# Shaping a minibinder against an N6-adenine methyltransferase

The surface to be covered on this eukaryotic N6-adenine methyltransferase consists mostly of loops, where hydrophobic side chains mix with polar and charged ones. The binder has 93 residues.

Target sequence: MTAAGFLARFHEKAEHNQYWYSPKTIEAITQEVLDGDATRCAFLSTPSVFYSLPPDSKARQNSAVFDLDPVFGEDKEVEYVQYDFNKPEAIPASLHGTFDMVVIDPPFITRDVWEKYAAATKLLLKENGRILLTTIGENAKMLAELMPGVKPRVFKPAIPNLIYQYSLYTNYDSERLAEPNPEIPEDDEI

Starting binder: QSPLEQVRELLSRMTKRFAKATGKSPAEILGVTADDADDDDDDDIFGGSPKDIPKVKLDEDDPDWKKVRKLFREHPEEAFKALGEVRKAIAAQ

Predicted structure:
Amino acid sequence: MTAAGFLARFHEKAEHNQYWYSPKTIEAITQEVLDGDATRCAFLSTPSVFYSLPPDSKARQNSAVFDLDPVFGEDKEVEYVQYDFNKPEAIPASLHGTFDMVVIDPPFITRDVWEKYAAATKLLLKENGRILLTTIGENAKMLAELMPGVKPRVFKPAIPNLIYQYSLYTNYDSERLAEPNPEIPEDDEI
Amino acid sequence: QSPLEQVRELLSRMTKRFAKATGKSPAEILGVTADDADDDDDDDIFGGSPKDIPKVKLDEDDPDWKKVRKLFREHPEEAFKALGEVRKAIAAQ
């Protein structure tokens, strides 16, 4: 489905702390995944990006969505892992080290939660795999400790219902992410 | 008035308006849980439970929406500290 189609169908659930990126932010992140030929990506709490991949793309067919909300596992042709970050042992061992990329947006911003997502990333990601994540800019030093090579990029994600301004981090260079998101004001006034 | 004081006042007012408009409690709106009420460590910059500081949903149509987001962009440390203070005040109720 499209990014707009996802947002029309799946409303944010407060009990799961769901906050969706804007359609244009979703599209930018899907293009990062699509830049690789047949990328196998683990979408860690990022179902809006997974479901916005073109249905006939190799990336969509090769990738898996990890989310606590079981609604994202209702399509039996989707590789869905019911993911509770407090239970990393429930991640099937057959998935360890099989992913070329991870896309991460935890429902919380604290160090304790980020340590758990970093541990899950280490289990899932191949050596030299790509990491894309979003969180507050204040987490940059912590993330450099937990996931060496991860750096904030110029492109910032738009999350319409979130009062925080997030940053987007990758462990790789991207020309797309070197440009500002036009949805985000660079100056003081909106 | 400091950015911390501004954010604290804005968040308080916005939360009260949203609670009245939606029928939700302030705790529900700001994601305050029973664990936050029993918080025994408040040293981090967020002023709440170190494990579970949620993303916050407020009314984007609130007249103060743009101002509070601007303060989070320009003064993030003080803004997050103010958020933690408001959450702790609600948890103490």

Every structure and outcome here is a computed prediction rather than a measurement. Each mutant is built on the best design so far, called the current lead. Substitutions are always in the binder, and target residues are labelled as such.

## Around target I109 and Y164

The first mutant carries F to W at position 46, in a loop, and F to H at position 72, in helix 3. The starting binder has no reliable placement, so the old contacts are unknown. Swap in this pair and the binder is predicted to bind much like the start, which remains the lead. W46 rests against target I109 and H72 against target Y164, without evident benefit.

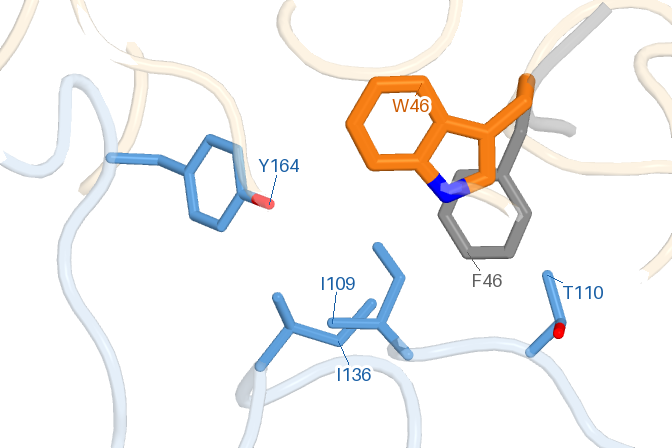
F to W at position 46 with target I109, T110, I136 and Y164, showing the old side chain in gray, the new in orange and the target in blue. Throughout, dashed lines are the polar contacts of just the one model drawn; the text goes by what most predictions agree on, which may be fewer bonds.

Next come I to L at loop position 53 and R to K at position 73, in helix 3, again with unknown old contacts. When introduced into this binder, they improve predicted binding, giving a new lead. L53 lies against target I109 and shares a backbone hydrogen bond with it, while K73 grazes target D188. Either substitution could be responsible.

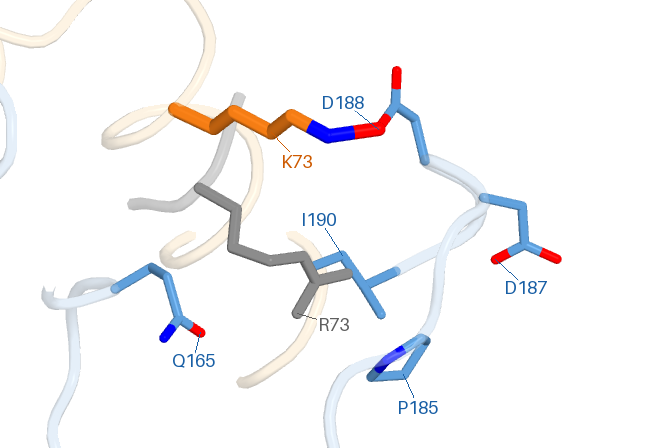
R to K at position 73, with target Q165, D187, D188 and I190.

L to P at position 11 changes a helix 1 residue that brushes target I163, and F to V at position 80 replaces a helix 4 ring lying against target I109, I136 and Y164. Modeled together, they appear to impair binding severely and are dropped. No dependable pose remains. Proline may disrupt the helix, or valine may leave the hydrophobic patch underfilled.

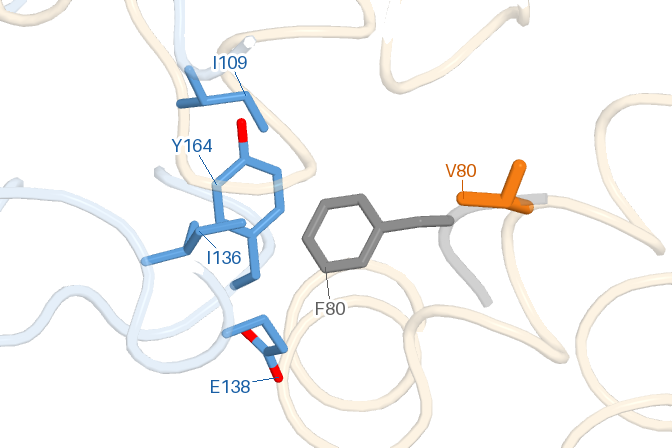
F to V at position 80, overlaid on the lead's pose with target I109, I136, E138 and Y164.

Now take E to Q at position 28 and G to D at position 47, both lacking stable contacts, with L to I at position 53, beside target I109. If tested, this mutant should come out ahead, and it becomes the current lead. Q28 and D47 gain no lasting partners and I53 keeps leucine's contacts, leaving the improvement unexplained. Position 53 seems to accept either side chain, as a backbone pairing would allow.

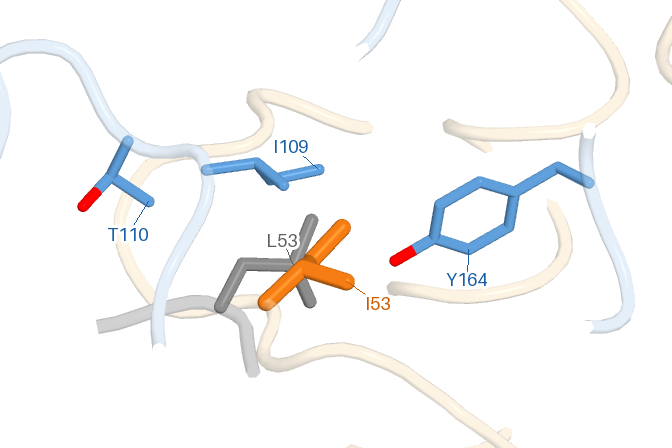
L to I at position 53, with target I109, T110 and Y164.

## Along the target loop from N161 to Q165

P to I at position 54 and V to I at position 56 alter loop residues touching target F108, Y164 and I163. With them come W to T at position 65, which covers target N161 through I163, and R to T at position 69, which hydrogen-bonds to target Q165 and the backbone of L162 and Y164. Swap these in and the binder ends up far weaker in the prediction, so the lead stands. The mutant cannot be placed reliably. Threonine may be too short for either helix 3 role, though the loop substitutions could also matter.

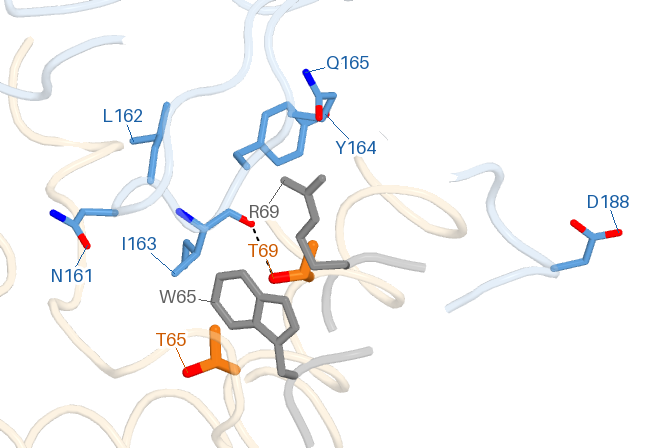
R to T at position 69 and W to T at position 65, with target N161 through Q165.

Another mutant joins Q to E at position 6 and P to V at position 50, neither in steady contact, with W to Y at position 65, against target N161 through I163. Once introduced, these improve modeled binding and are carried forward. Y65 preserves the packing and adds a hydrogen bond to the target's L162 backbone. E6 stays free, while V50 skims target T110 and D112. Binder D52 gains backbone hydrogen bonds to both, binder K51 trades its bond to target T110 for packing against target D112, and binder R69 loses its packing against target Y164. The tyrosine hydroxyl and the adjusted loop are both plausible contributors.

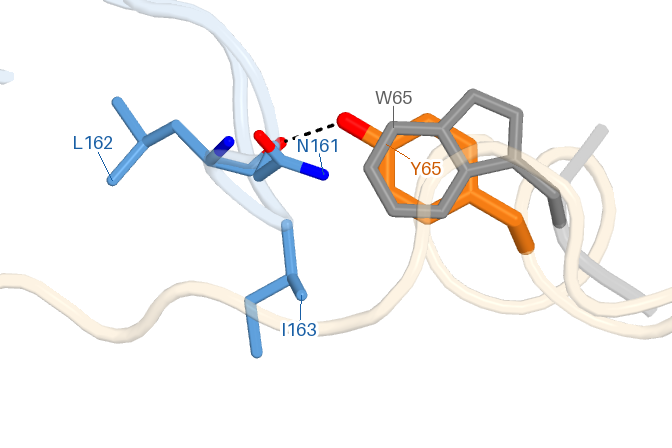
W to Y at position 65, with target N161, L162 and I163.

## The pocket at target D105

Consider K to D at position 55 with V to I at position 68. V68 only brushes target I163, whereas K55 lies among target Y19, I159, L162 and Y166, forming a salt bridge with target D105 and hydrogen bonds with the target backbone at P106 and P107. As modeled, the pair appears to impair binding greatly and is discarded. The pose becomes uncertain, probably because aspartate brings a short, negative side chain to an acidic partner, although that substitution is not isolated.

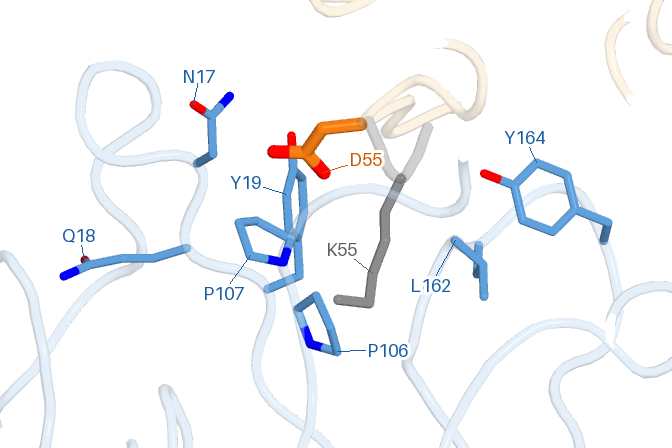
K to D at position 55, overlaid on the lead's pose with target Y19, P106, P107 and L162.

K to R at position 55 probes the same pocket, alongside L to V at position 11, near target I163, and F to L at position 46, against target E138. If tested, this mutant should fall far behind the current lead, which stays. R55 keeps the salt bridge and reaches the target's N17 backbone, but loses target P106, P107, I159 and L162. V11 and L46 hold no stable contacts, and binder D52 and I53 lose some of theirs. Positive charge alone may not satisfy this pocket, but losing F46 could also count.

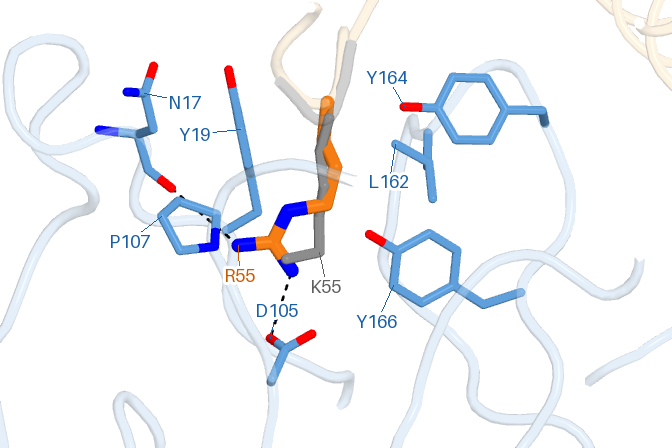
K to R at position 55, with target N17, Y19, D105 and Y166.

## Target E138 and the surrounding loops

F to V at position 46 replaces the ring against target E138, and D to Y at position 59 changes a residue just reaching target N161. Swap in both and the binder is expected to end up much weaker, so neither is kept. No trustworthy pose emerges. Valine may pack less well, or tyrosine may crowd the loop.

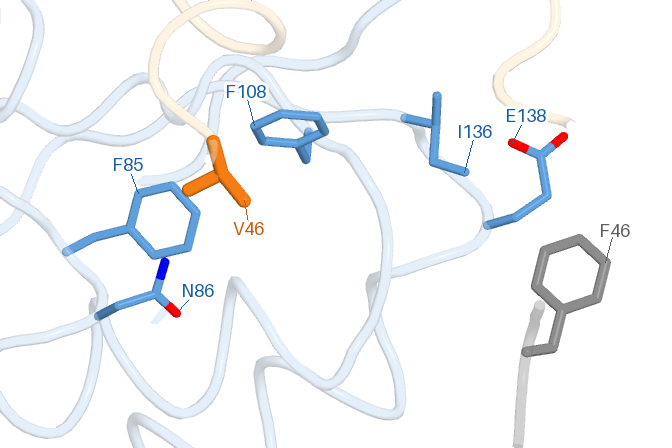
F to V at position 46, overlaid on the lead's pose with target F108, I136 and E138.

The next mutant combines F to P at position 46, K to R at position 57, Y to G at position 65 and K to Y at position 66. F46 meets target E138, K57 forms a salt bridge with target E12, Y65 covers target N161 through I163, and K66 grazes target D188. When introduced, these sharply impair predicted binding, and the lead holds. The binder has no clear placement. Removing two interface rings and putting glycine in a helix are possible causes.

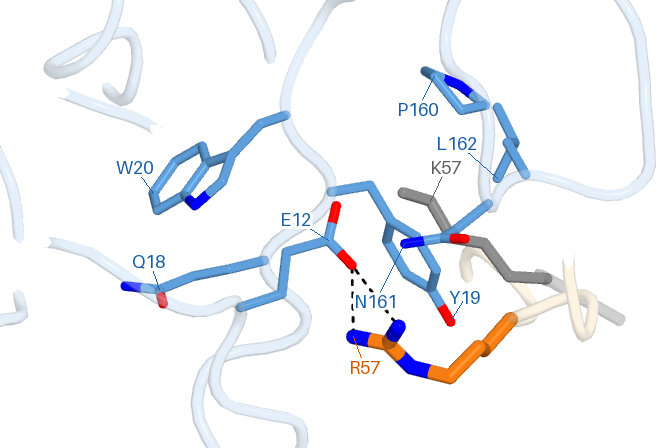
K to R at position 57, with target E12, Y19, P160 and N161.

Here G to A at position 23 accompanies G to V at position 48, D to R at position 52 and F to L at position 72. G23 has no regular partner, G48 skims target R111, D52 contacts target F108, T110 and D112, and F72 covers target I163 and Y164. The modeled combination appears to weaken binding greatly and is set aside. Without a reliable pose, a distorted loop or lost aromatic packing can only be suspected.

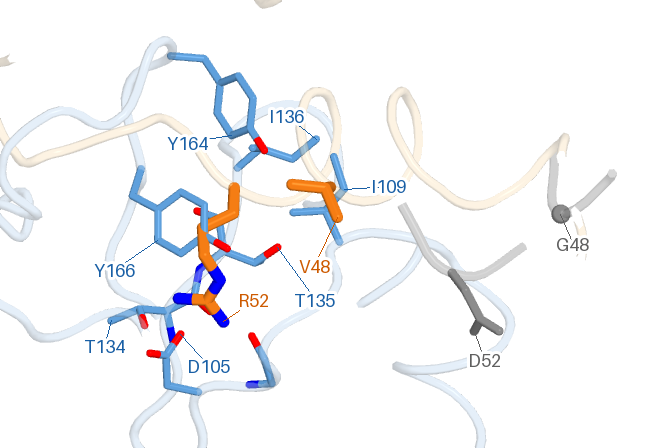
D to R at position 52 and G to V at position 48, overlaid on the lead's pose with target D105, I109, I136 and Y164.

F to R at position 46 and D to E at position 59 revisit the neighbors of target E138 and N161, while R to G at position 69 replaces the hydrogen-bond partner of target L162, Y164 and Q165. If tested, this mutant should trail the current lead badly, so it is not kept. Its placement is unresolved. Glycine cannot supply arginine's side-chain bonds and may loosen helix 3, though the other substitutions may contribute.

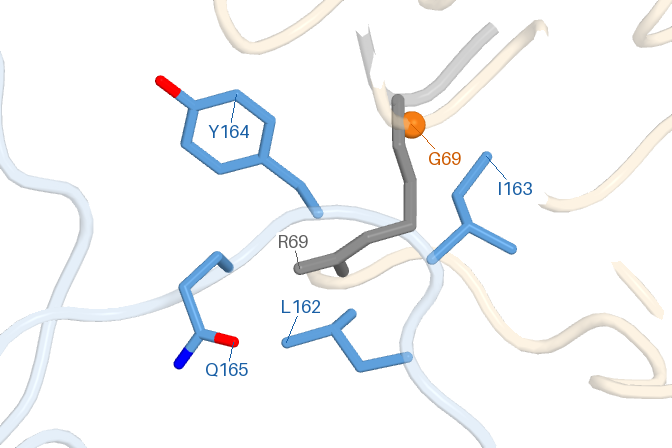
R to G at position 69, with target L162 through Q165.

Take P to L at position 54, against target F108, with K to Y at position 57, paired with target E12, and V to L at position 68, lightly touching target I163. Swap these in and the predicted binder ends up far weaker, leaving the lead unchanged. No convincing pose is found, perhaps because the loop loses both proline's rigidity and a salt bridge.

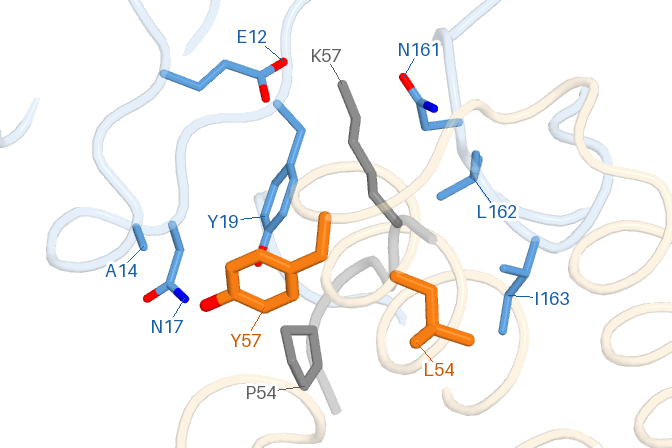
K to Y at position 57 and P to L at position 54, overlaid on the lead's pose with target E12, Y19 and N161.

Now F to L at position 46, beside target E138, joins D to R at position 52, near the like-charged target D112, and K to R at position 73, currently touching target E189. When introduced, they strongly impair computed binding and are dropped. R52 forms a salt bridge with target D112 and reaches target F85 and N86, but loses its backbone hydrogen bonds and approaches the positive target K116. L46 only grazes its partner, R73 disengages, and binder I53 and K55 lose bonds to target T110, P106 and P107. The new charge pair apparently cannot offset these losses.

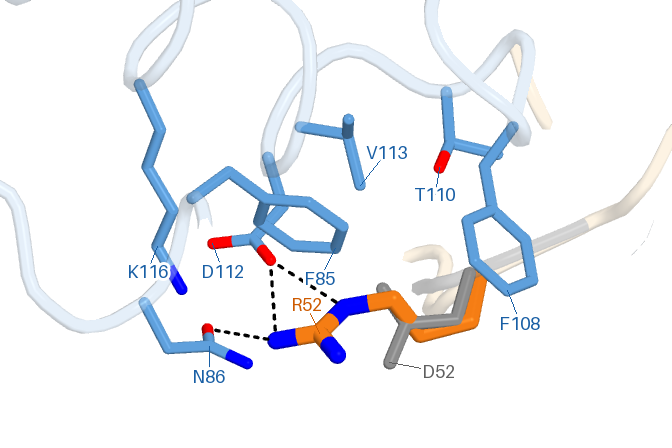
D to R at position 52, with target F85, N86, F108, D112 and K116.

## Beyond the interface rim

This mutant carries E to D at position 9, A to P at position 34, G to V at position 84 and I to V at position 90, all without steady target contacts. Modeled together, they appear to enhance binding and are kept. The new residues also lack lasting partners, so contacts do not explain the gain. An effect on the binder's own fold is possible.

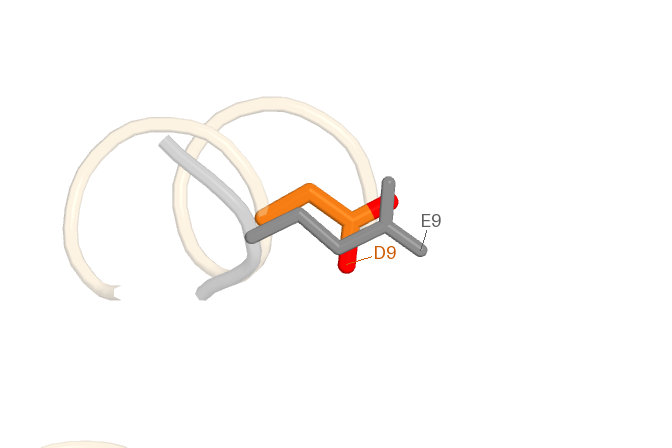
E to D at position 9, with no target residue close enough to draw.

## The interface as a whole

That mutant is the best design overall, with a confidently modeled interface and far better predicted binding than the start.

Final binder: QSPLEEVRDLLSRMTKRFAKATGKSPAQILGVTPDDADDDDDDDIFDGSVKDIPKVKLDEDDPDYKKVRKLFKEHPEEAFKALVEVRKAVAAQ

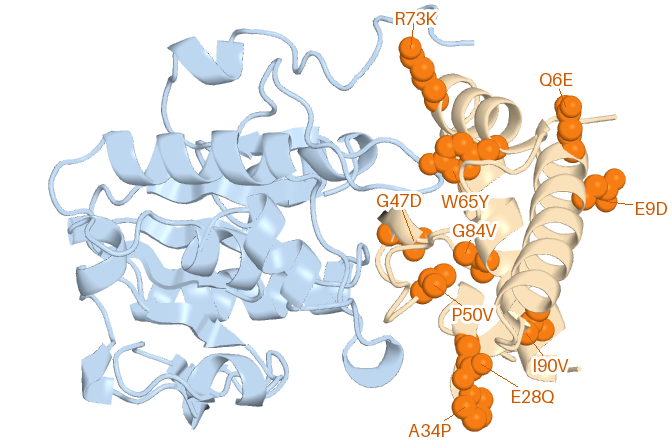
The final complex, with the target pale blue, the binder pale orange and side chains that differ from the start as orange spheres.

The predictions favor a binder loop, positions 52 to 58, that grips the target through backbone hydrogen bonds. Along it they favor D52, isoleucine or leucine at 53, P54, a lysine at 55 reaching target D105, and another at 57 reaching target E12. Around it they favor aromatic rings at 46, 65, 72 and 80, with Y65 and R69 hydrogen-bonding to the target's backbone.

They disfavor shrinking those rings, replacing either lysine even with arginine, shortening R69, or gaining a salt bridge at the cost of backbone bonds. Because substitutions always come in groups here, each single-position preference remains an inference.